Mutating a nanobody against adenosylcobinamide kinase

The target is a bacterial adenosylcobinamide kinase: MDGAAGSGRRLVFVLGGARSGKSAFAQRLCESLAGGGLYLATARALDDEMRERIRRHRSSRSERWTTVEEPLRVVEVLEETDAPVVLLDCLTLWLSNLLGAGLDDRAAAGEAERLVRLFGDDAAAHGPPQTVVAVSNEVGLGIVPENALARRFRDLAGSVNRTVAAAAHEVHFIAAGLPVRLK

The starting nanobody, numbered sequentially along the chain, is: QVQLVESGGGLVQAGGSLRLSCAASGNIYGEITVGWYRQTPGSQRELVATIELLFFLLAGNTNYVDSVKGRFTISGDNAKNTVYLQMSSLKPEDTAVYYCNLEIYFSDSDLVPDYWGQGTQVTVSS

Predicted starting complex, target first:
Amino acid sequence: MDGAAGSGRRLVFVLGGARSGKSAFAQRLCESLAGGGLYLATARALDDEMRERIRRHRSSRSERWTTVEEPLRVVEVLEETDAPVVLLDCLTLWLSNLLGAGLDDRAAAGEAERLVRLFGDDAAAHGPPQTVVAVSNEVGLGIVPENALARRFRDLAGSVNRTVAAAAHEVHFIAAGLPVRLK
Amino acid sequence: QVQLVESGGGLVQAGGSLRLSCAASGNIYGEITVGWYRQTPGSQRELVATIELLFFLLAGNTNYVDSVKGRFTISGDNAKNTVYLQMSSLKPEDTAVYYCNLEIYFSDSDLVPDYWGQGTQVTVSS
Repeated sequence: MDGAAGSGRRLVFVLGGARSGKSAFAQRLCESLAGGGLYLATARALDDEMRERIRRHRSSRSERWTTVEEPLRVVEVLEETDAPVVLLDCLTLWLSNLLGAGLDDRAAAGEAERLVRLFGDDAAAHGPPQTVVAVSNEVGLGIVPENALARRFRDLAGSVNRTVAAAAHEVHFIAAGLPVRLK
Repeated sequence: QVQLVESGGGLVQAGGSLRLSCAASGNIYGEITVGWYRQTPGSQRELVATIELLFFLLAGNTNYVDSVKGRFTISGDNAKNTVYLQMSSLKPEDTAVYYCNLEIYFSDSDLVPDYWGQGTQVTVSS
């Protein structure tokens, strides 16, 4: 169509190892973009006590941020929200949740493809302007796991990270709390 | 409530083996550290072994106290939300109540909530 259709949605991808500071960086980035937004958690708390402890900690710092726990229907939440900034935390757990819900590797990868299509030129014409900062684990740099399920997941997660990074407008790798701009 | 259920303790002769299990209720998410600790009466709880996990599936670092290295192995099982401590070449000094601890790391918080099981007795006879 024309160039005006491609201006609405922006994807920023933040990648790092366990405890790299990737989520803190992503949160600071989201806060720099807007005074409020949507925190889209693909994790769910194990029980009400844990949820309440987390809520008390967060609520002192995030009054202009709405938290949604959605382990599966990430694309649908992104299509429905009018928040100008979304922190999506995290893709790796989302992938794990999809497999746990019975999707095979191809179907789970298909959900990642659905996600990235929201940020294509024509897709921007179908929703409000928003920036999504998506967080994911880098899981391919360690020792190859001994069990087959873990190896399969590691390979699938790597493939999904490549798909998302290719579609993202910015890519940051976080090592020891320090960002390296990759794209 | 989150429940950690330890099992696999009991009485065993020196040189024998036991496998302890720590099962968590529900799906465990995020970056976690699971640890086994042990305690004898009148002493502080001592760390035995830890394993870093992503969703119980992708194992990172393991760590062991020197007195159990080469004899104990910690591992995870995603299908059962369970961490195991395989104990071999048991010695009378391994006699203790063994506790499982689960620490959860959240990306948006400095808070590291943790959970403890009720413990399982291991008794190693000479």

All structures and binding outcomes here come from computer prediction rather than measurement.

The first step is G30A in the binder's CDR1, where the glycine only grazes target L93. The G30A variant probably binds more strongly, and it becomes the current lead. A30 lightly touches L93 and N97, but the binder also shifts: its Y29 gains a backbone hydrogen bond with target R44 and contacts with P71 and L72, while its E31 leaves A18, K22 and N137. The methyl group may favor a loop shape that seats Y29.

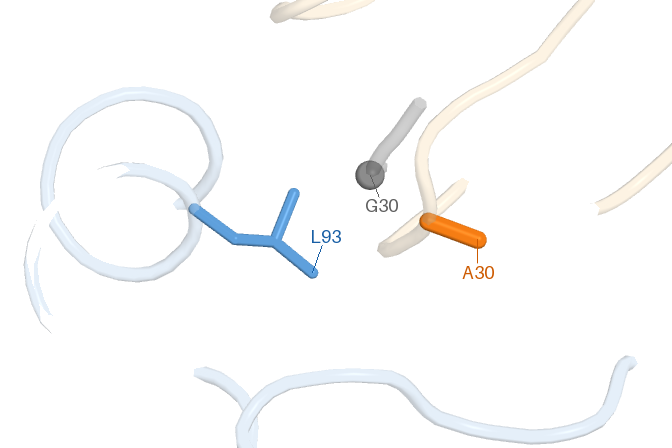
G30A beside target L93, with the old binder overlaid on the new pose, the old side chain gray, the new one orange and the target blue. Each close-up shows one of several predicted models, with close polar atoms joined by dashes; the discussion ignores those that don't recur across predictions.

Next come L54N and F55H in CDR2, with F106L in CDR3. L54 skims target L93, F55 rests on S96 and F153, and F106 lies against A43, R44, A45, M50 and I54. This variant is predicted to lose a great deal of affinity. It has no reliable placement on the target, so there are no new contacts to interpret. Less hydrophobic surface is a plausible cause, though no single mutation can be blamed.

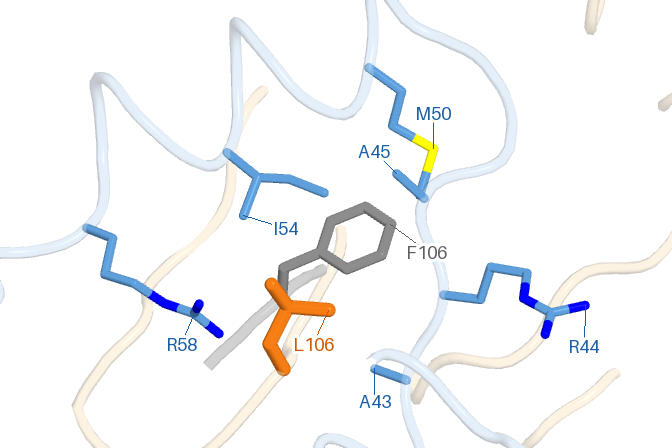
F106L with target A43, R44, A45, M50, I54 and R58.

Step three combines A30M, F55T and S109L. A30 is near target L93 and N97, F55 meets S96 and F153, and S109 in CDR3 brushes I54, H57 and R58. For predicted binding, the set is very harmful. M30 reaches L46 and M50, T55 keeps only S96, and L109 leans on H57 and R58. The binder moves and Y29 loses its hold on R44, P71 and L72, perhaps displaced by the bulkier neighboring methionine.

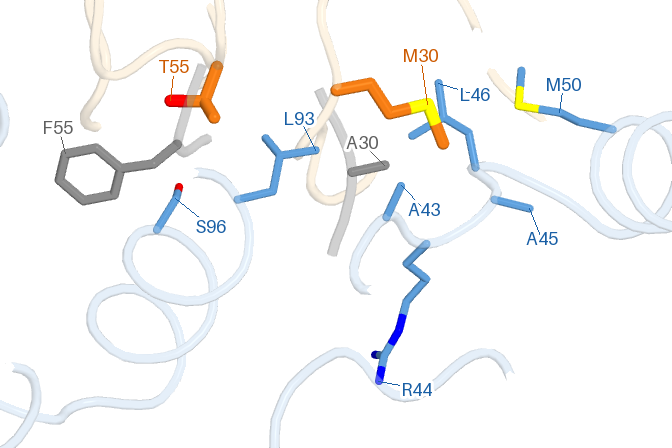
F55T and A30M with target A43 to L46, M50, L93 and S96.

Step four pairs Y29F with D108V. Y29 bonds to the backbone of target R44 and touches P71, L72 and N97. D108 in CDR3 contacts Y39, forms salt bridges with R58 and R61, and hydrogen bonds to S59. The pair presumably makes the binder far inferior to the current lead. In a shifted pose, F29 only grazes A43, R44, L46 and L93, while V108 touches Y39 and R58 but cannot pair with the arginines' charge. Either loss could be responsible.

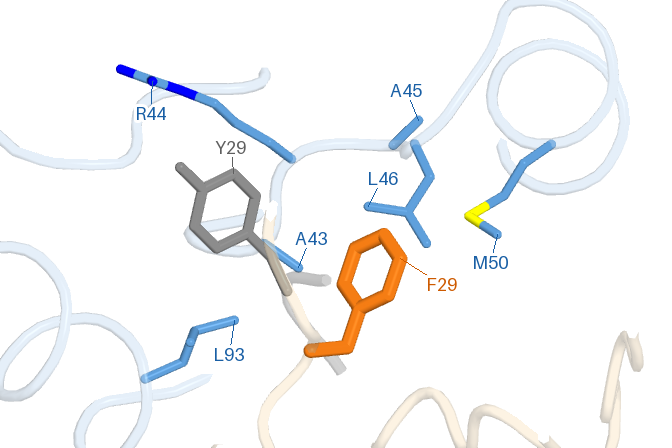
Y29F with target A43 to L46, M50 and L93, the old binder overlaid on the new pose.

D108E on its own lengthens the acid that engages target Y39, R58, S59 and R61. Grafting it onto the current lead greatly loosens the modelled grip. E108 keeps only R58, with its salt bridge, and the binder shifts, pulling Y29 from its site. Charge alone is apparently insufficient, and aspartate's shorter reach seems to matter.

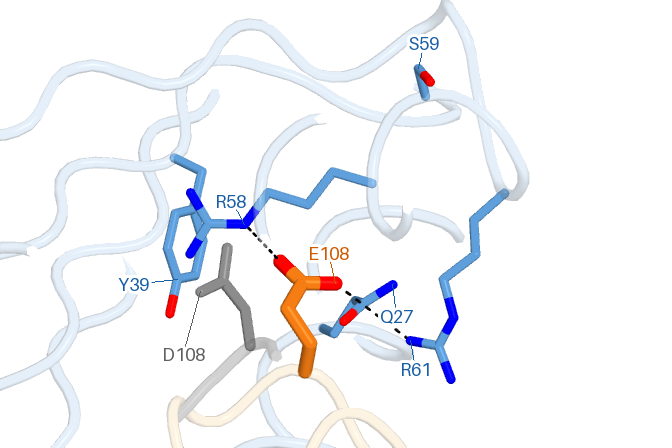
D108E with target Q27, Y39, R58, S59 and R61.

Step six makes F106Y, D108Y and D110K in CDR3. F106 covers target A43 to A45, M50 and I54, D108 pairs with R58 and R61, and D110 shares a backbone hydrogen bond with H57. The variant probably binds much less strongly. No dependable pose emerges, but removing acids and adding a lysine beside the target's arginines is a likely liability.

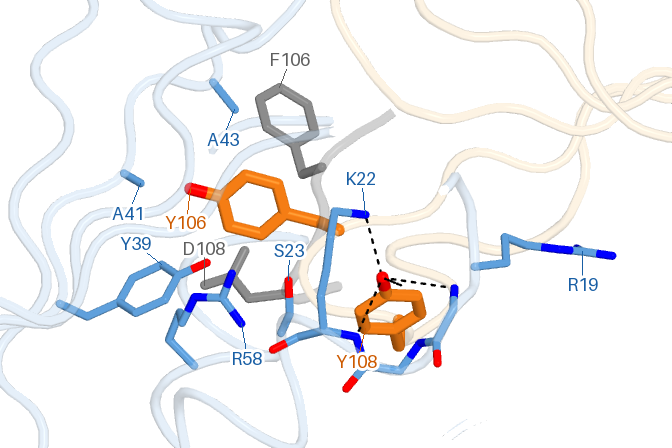
F106Y and D108Y with target R19 to S23, Y39, A41, A43 and R58.

Step seven brings F56Y in CDR2 and I104V in CDR3. F56 makes slight contact with target S96, and I104 sits on L46 and M50. The variant is expected to gain affinity, so both mutations enter the current lead. Y56 lies against S96 and G100 and hydrogen bonds to S96 through backbone, while V104 retains L46 and M50. The closer CDR2 fit may explain the gain, although neither mutation is tested alone.

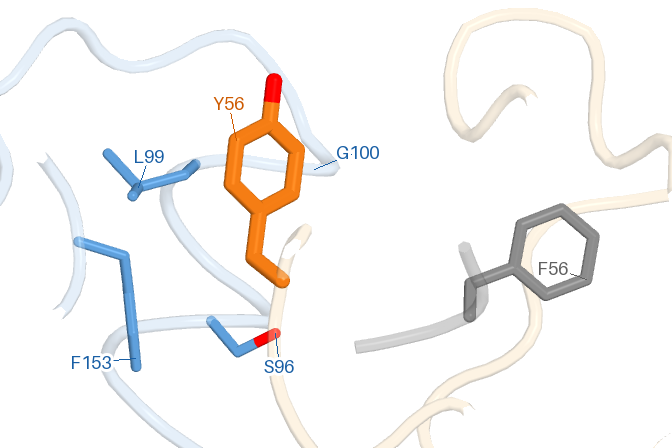
F56Y with target S96, L99, G100 and F153, the old binder overlaid on the new pose.

Then come F55Y, V104A and F106V. F55 now contacts target T92, L93, N137 and F153, V104 meets L46 and M50, and F106 spans A43 to A45, M50 and I54. Together they are highly detrimental to computed binding. Y55 touches just S96, A104 keeps its partners, and V106 no longer reaches A43 to A45. Binder S107 also loses its hydrogen bonds to Y39 and D89, suggesting that smaller side chains leave CDR3 poorly supported.

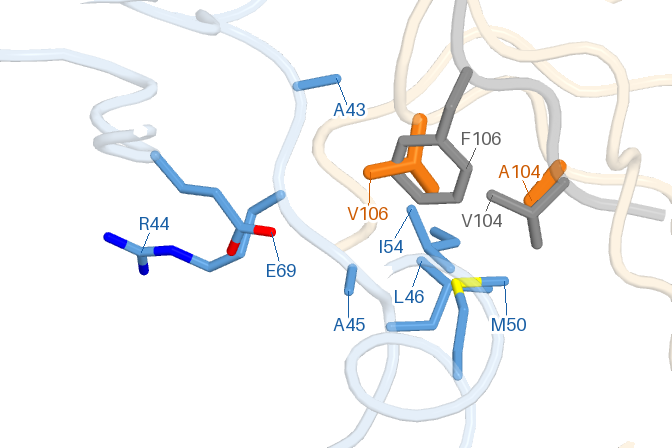
F106V and V104A with target A43 to L46, M50, I54 and E69.

Step nine is L54I, at a CDR2 position that has no stable target contact at this point. It presumably leaves the binder on par with the current lead, and it is not kept. I54 only brushes target L93, so there seems to be little for the change in branching to affect.

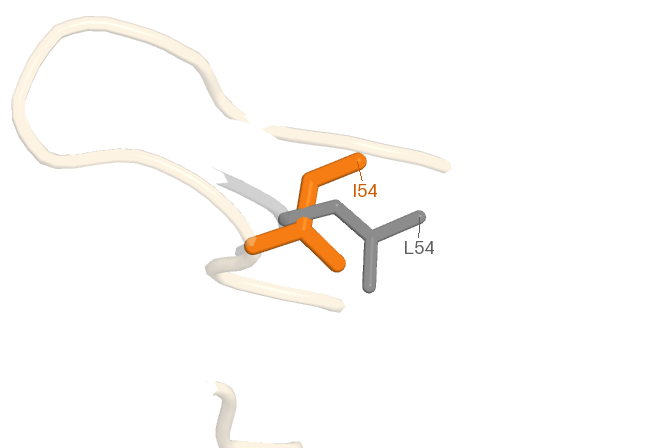
L54I, with no target residue near enough to draw.

Step ten joins L58I in CDR2 with Y115R in CDR3. L58 touches target A150 and F153, while Y115 rests on L46 and M50 and hydrogen bonds to D47. Adding them loosens the predicted grip. I58 keeps the same partners, and R115 holds L46 and forms a salt bridge with D47 but gives up M50. Binder S107 loses Y39 and D89 too. The new charge pair apparently cannot offset these losses.

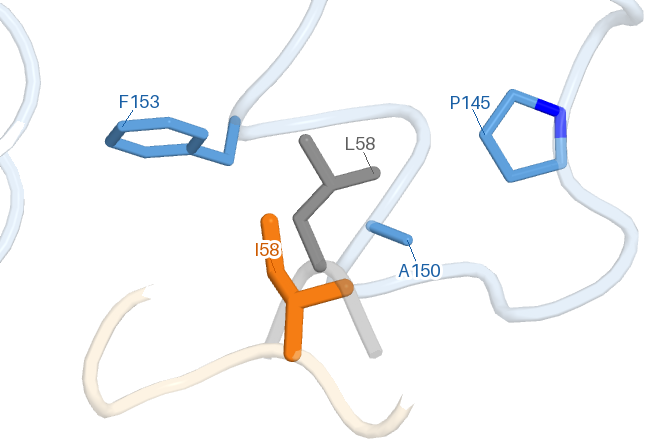
L58I with target P145, A150 and F153.

Step eleven tries Y29N, F55L and S107D. Y29 holds target R44, P71, L72 and N97, F55 contacts T92, L93, N137 and F153, and S107 hydrogen bonds to Y39 and D89. This variant probably binds far more weakly. The pose shifts, with N29 bonding to S96 and N97 and L55 lying on L93 and S96. D107 keeps Y39 but puts a negative charge next to D89. That repulsion and the lost tyrosine contacts are both plausible causes.

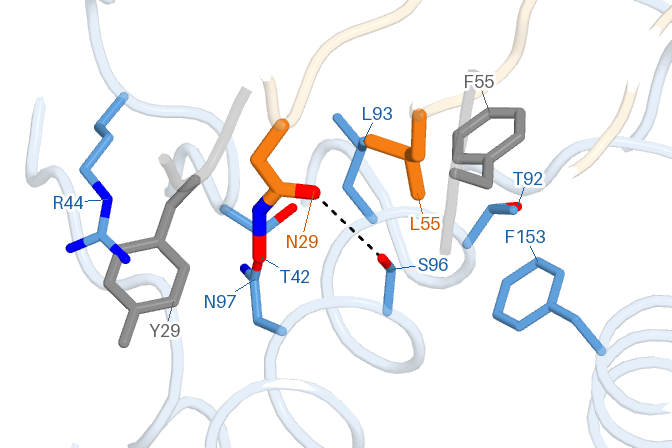
Y29N and F55L with target T42, R44, T92, L93, S96, N97 and F153.

Step twelve combines F55G, Y105H and S109V. F55 still meets target T92, L93, N137 and F153, Y105 in CDR3 has no lasting contact, and S109 touches I54. The variant gains predicted affinity and becomes the current lead. Neither G55 nor H105 holds the target, but V109 contacts I54, H57 and R58. Binder L54 settles onto S96 and F153, and V2 gains a backbone hydrogen bond to D47, while Y56 loses its bond to S96 and contact with G100. Glycine may let CDR2 rearrange so that L54 replaces the ring, though valine could equally drive the gain.

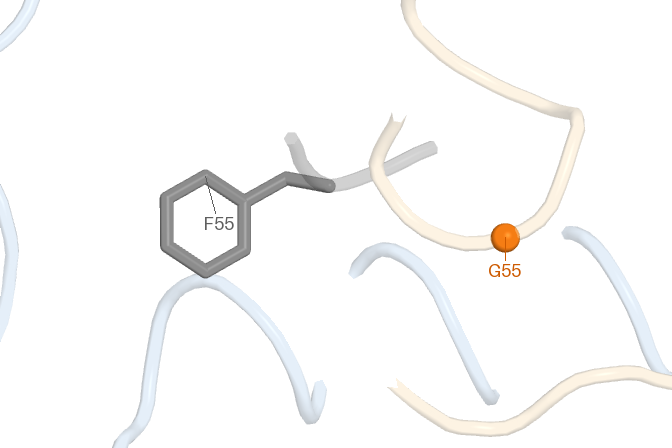
F55G, with the old binder overlaid on the new pose and no target residue near enough to draw.

Next, V34M in CDR1 accompanies L54I. V34 has no steady target contact, whereas L54 now sits on S96 and F153. The pair is harmful to modelled binding. M34 also stays off the target, I54 merely grazes N137, and binder V2 loses its bond to D47. Leucine's shape may matter now that it is at the interface, although an internal effect of M34 is possible.

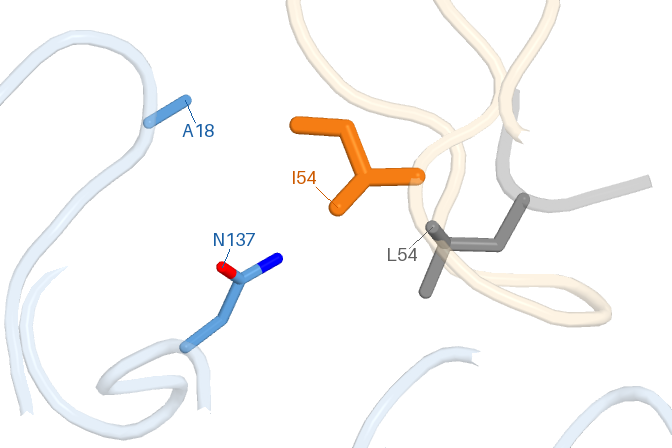
L54I with target A18 and N137, the old binder overlaid on the new pose.

Step fourteen makes I32F in CDR1, with L54I and L57I in CDR2. I32 has no consistent contact, L54 meets target S96 and F153, and L57 lies on S96, L99 and L149. The variant is presumably inferior to the current lead. F32 adds no contact, I54 touches L93 and bonds to S96 through backbone, and I57 rests on L99 and F153. Binder L58 loses A150, hinting that isoleucines fit this hydrophobic patch less well.

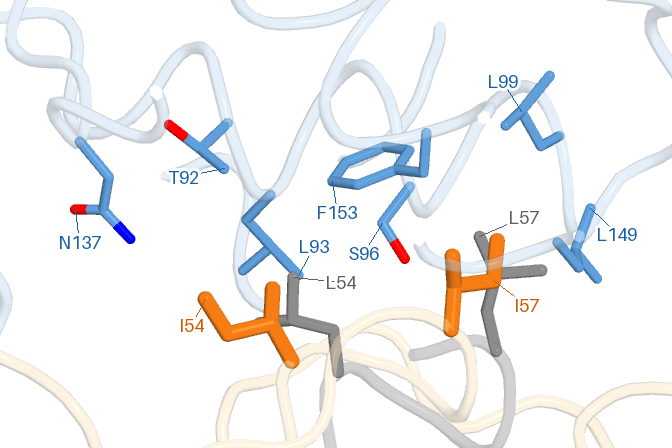
L57I and L54I with target T92, L93, S96, L99, N137, L149 and F153.

Step fifteen combines I32F and L57I with E103N in CDR3. Of the old residues, only L57 steadily touches the target, at S96, L99 and L149. These mutations weaken the computed grip. F32 and N103 stay off the target, I57 trades L149 for F153, binder L58 loses F153, and P113 loses I54. Disturbed CDR2 packing could be the reason, but I32F is in both variants carrying L57I, so their effects remain entangled.

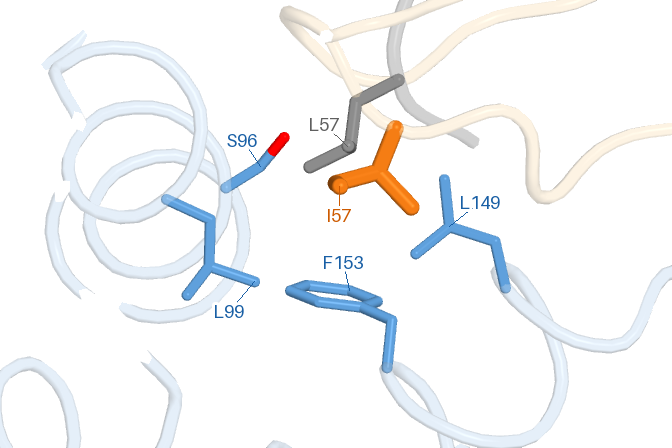
L57I with target S96, L99, L149 and F153.

The best design overall comes from step twelve and carries G30A, F55G, F56Y, I104V, Y105H and S109V. It is predicted to bind far better than the start, with a confidently modelled interface.

Its sequence is: QVQLVESGGGLVQAGGSLRLSCAASGNIYAEITVGWYRQTPGSQRELVATIELLGYLLAGNTNYVDSVKGRFTISGDNAKNTVYLQMSSLKPEDTAVYYCNLEVHFSDVDLVPDYWGQGTQVTVSS

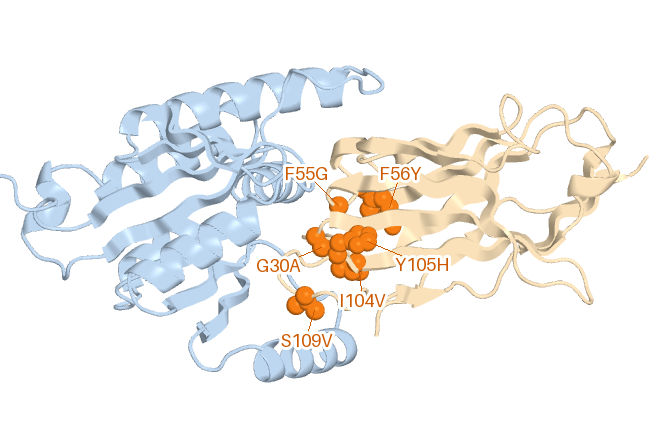
The final complex, with the target pale blue, the binder pale orange and side chains that differ from the start as orange spheres.

For this target, the predictions favor a CDR3 with hydrophobic side chains on one side and precise polar contacts nearby. Binder V104, F106, P113 and Y115 cover the region around target L46, M50 and I54, with V109 against I54, H57 and R58. Position 107 suits a small neutral hydrogen bond donor facing D89, and position 108 wants aspartate near R58 and R61. In CDR1, the preference is tyrosine at 29 against R44, P71 and L72, with alanine at 30. In CDR2, it is leucines at 54, 57 and 58 over S96, L99, L149, A150 and F153, with glycine accepted at 55.

The predictions argue most clearly against lengthening D108, which is tested alone. Evidence from combined mutations also discourages removing that acid, placing an acid beside target D89, shrinking F106, replacing Y29, adding bulk at 30, or exchanging the contacting CDR2 leucines for isoleucine.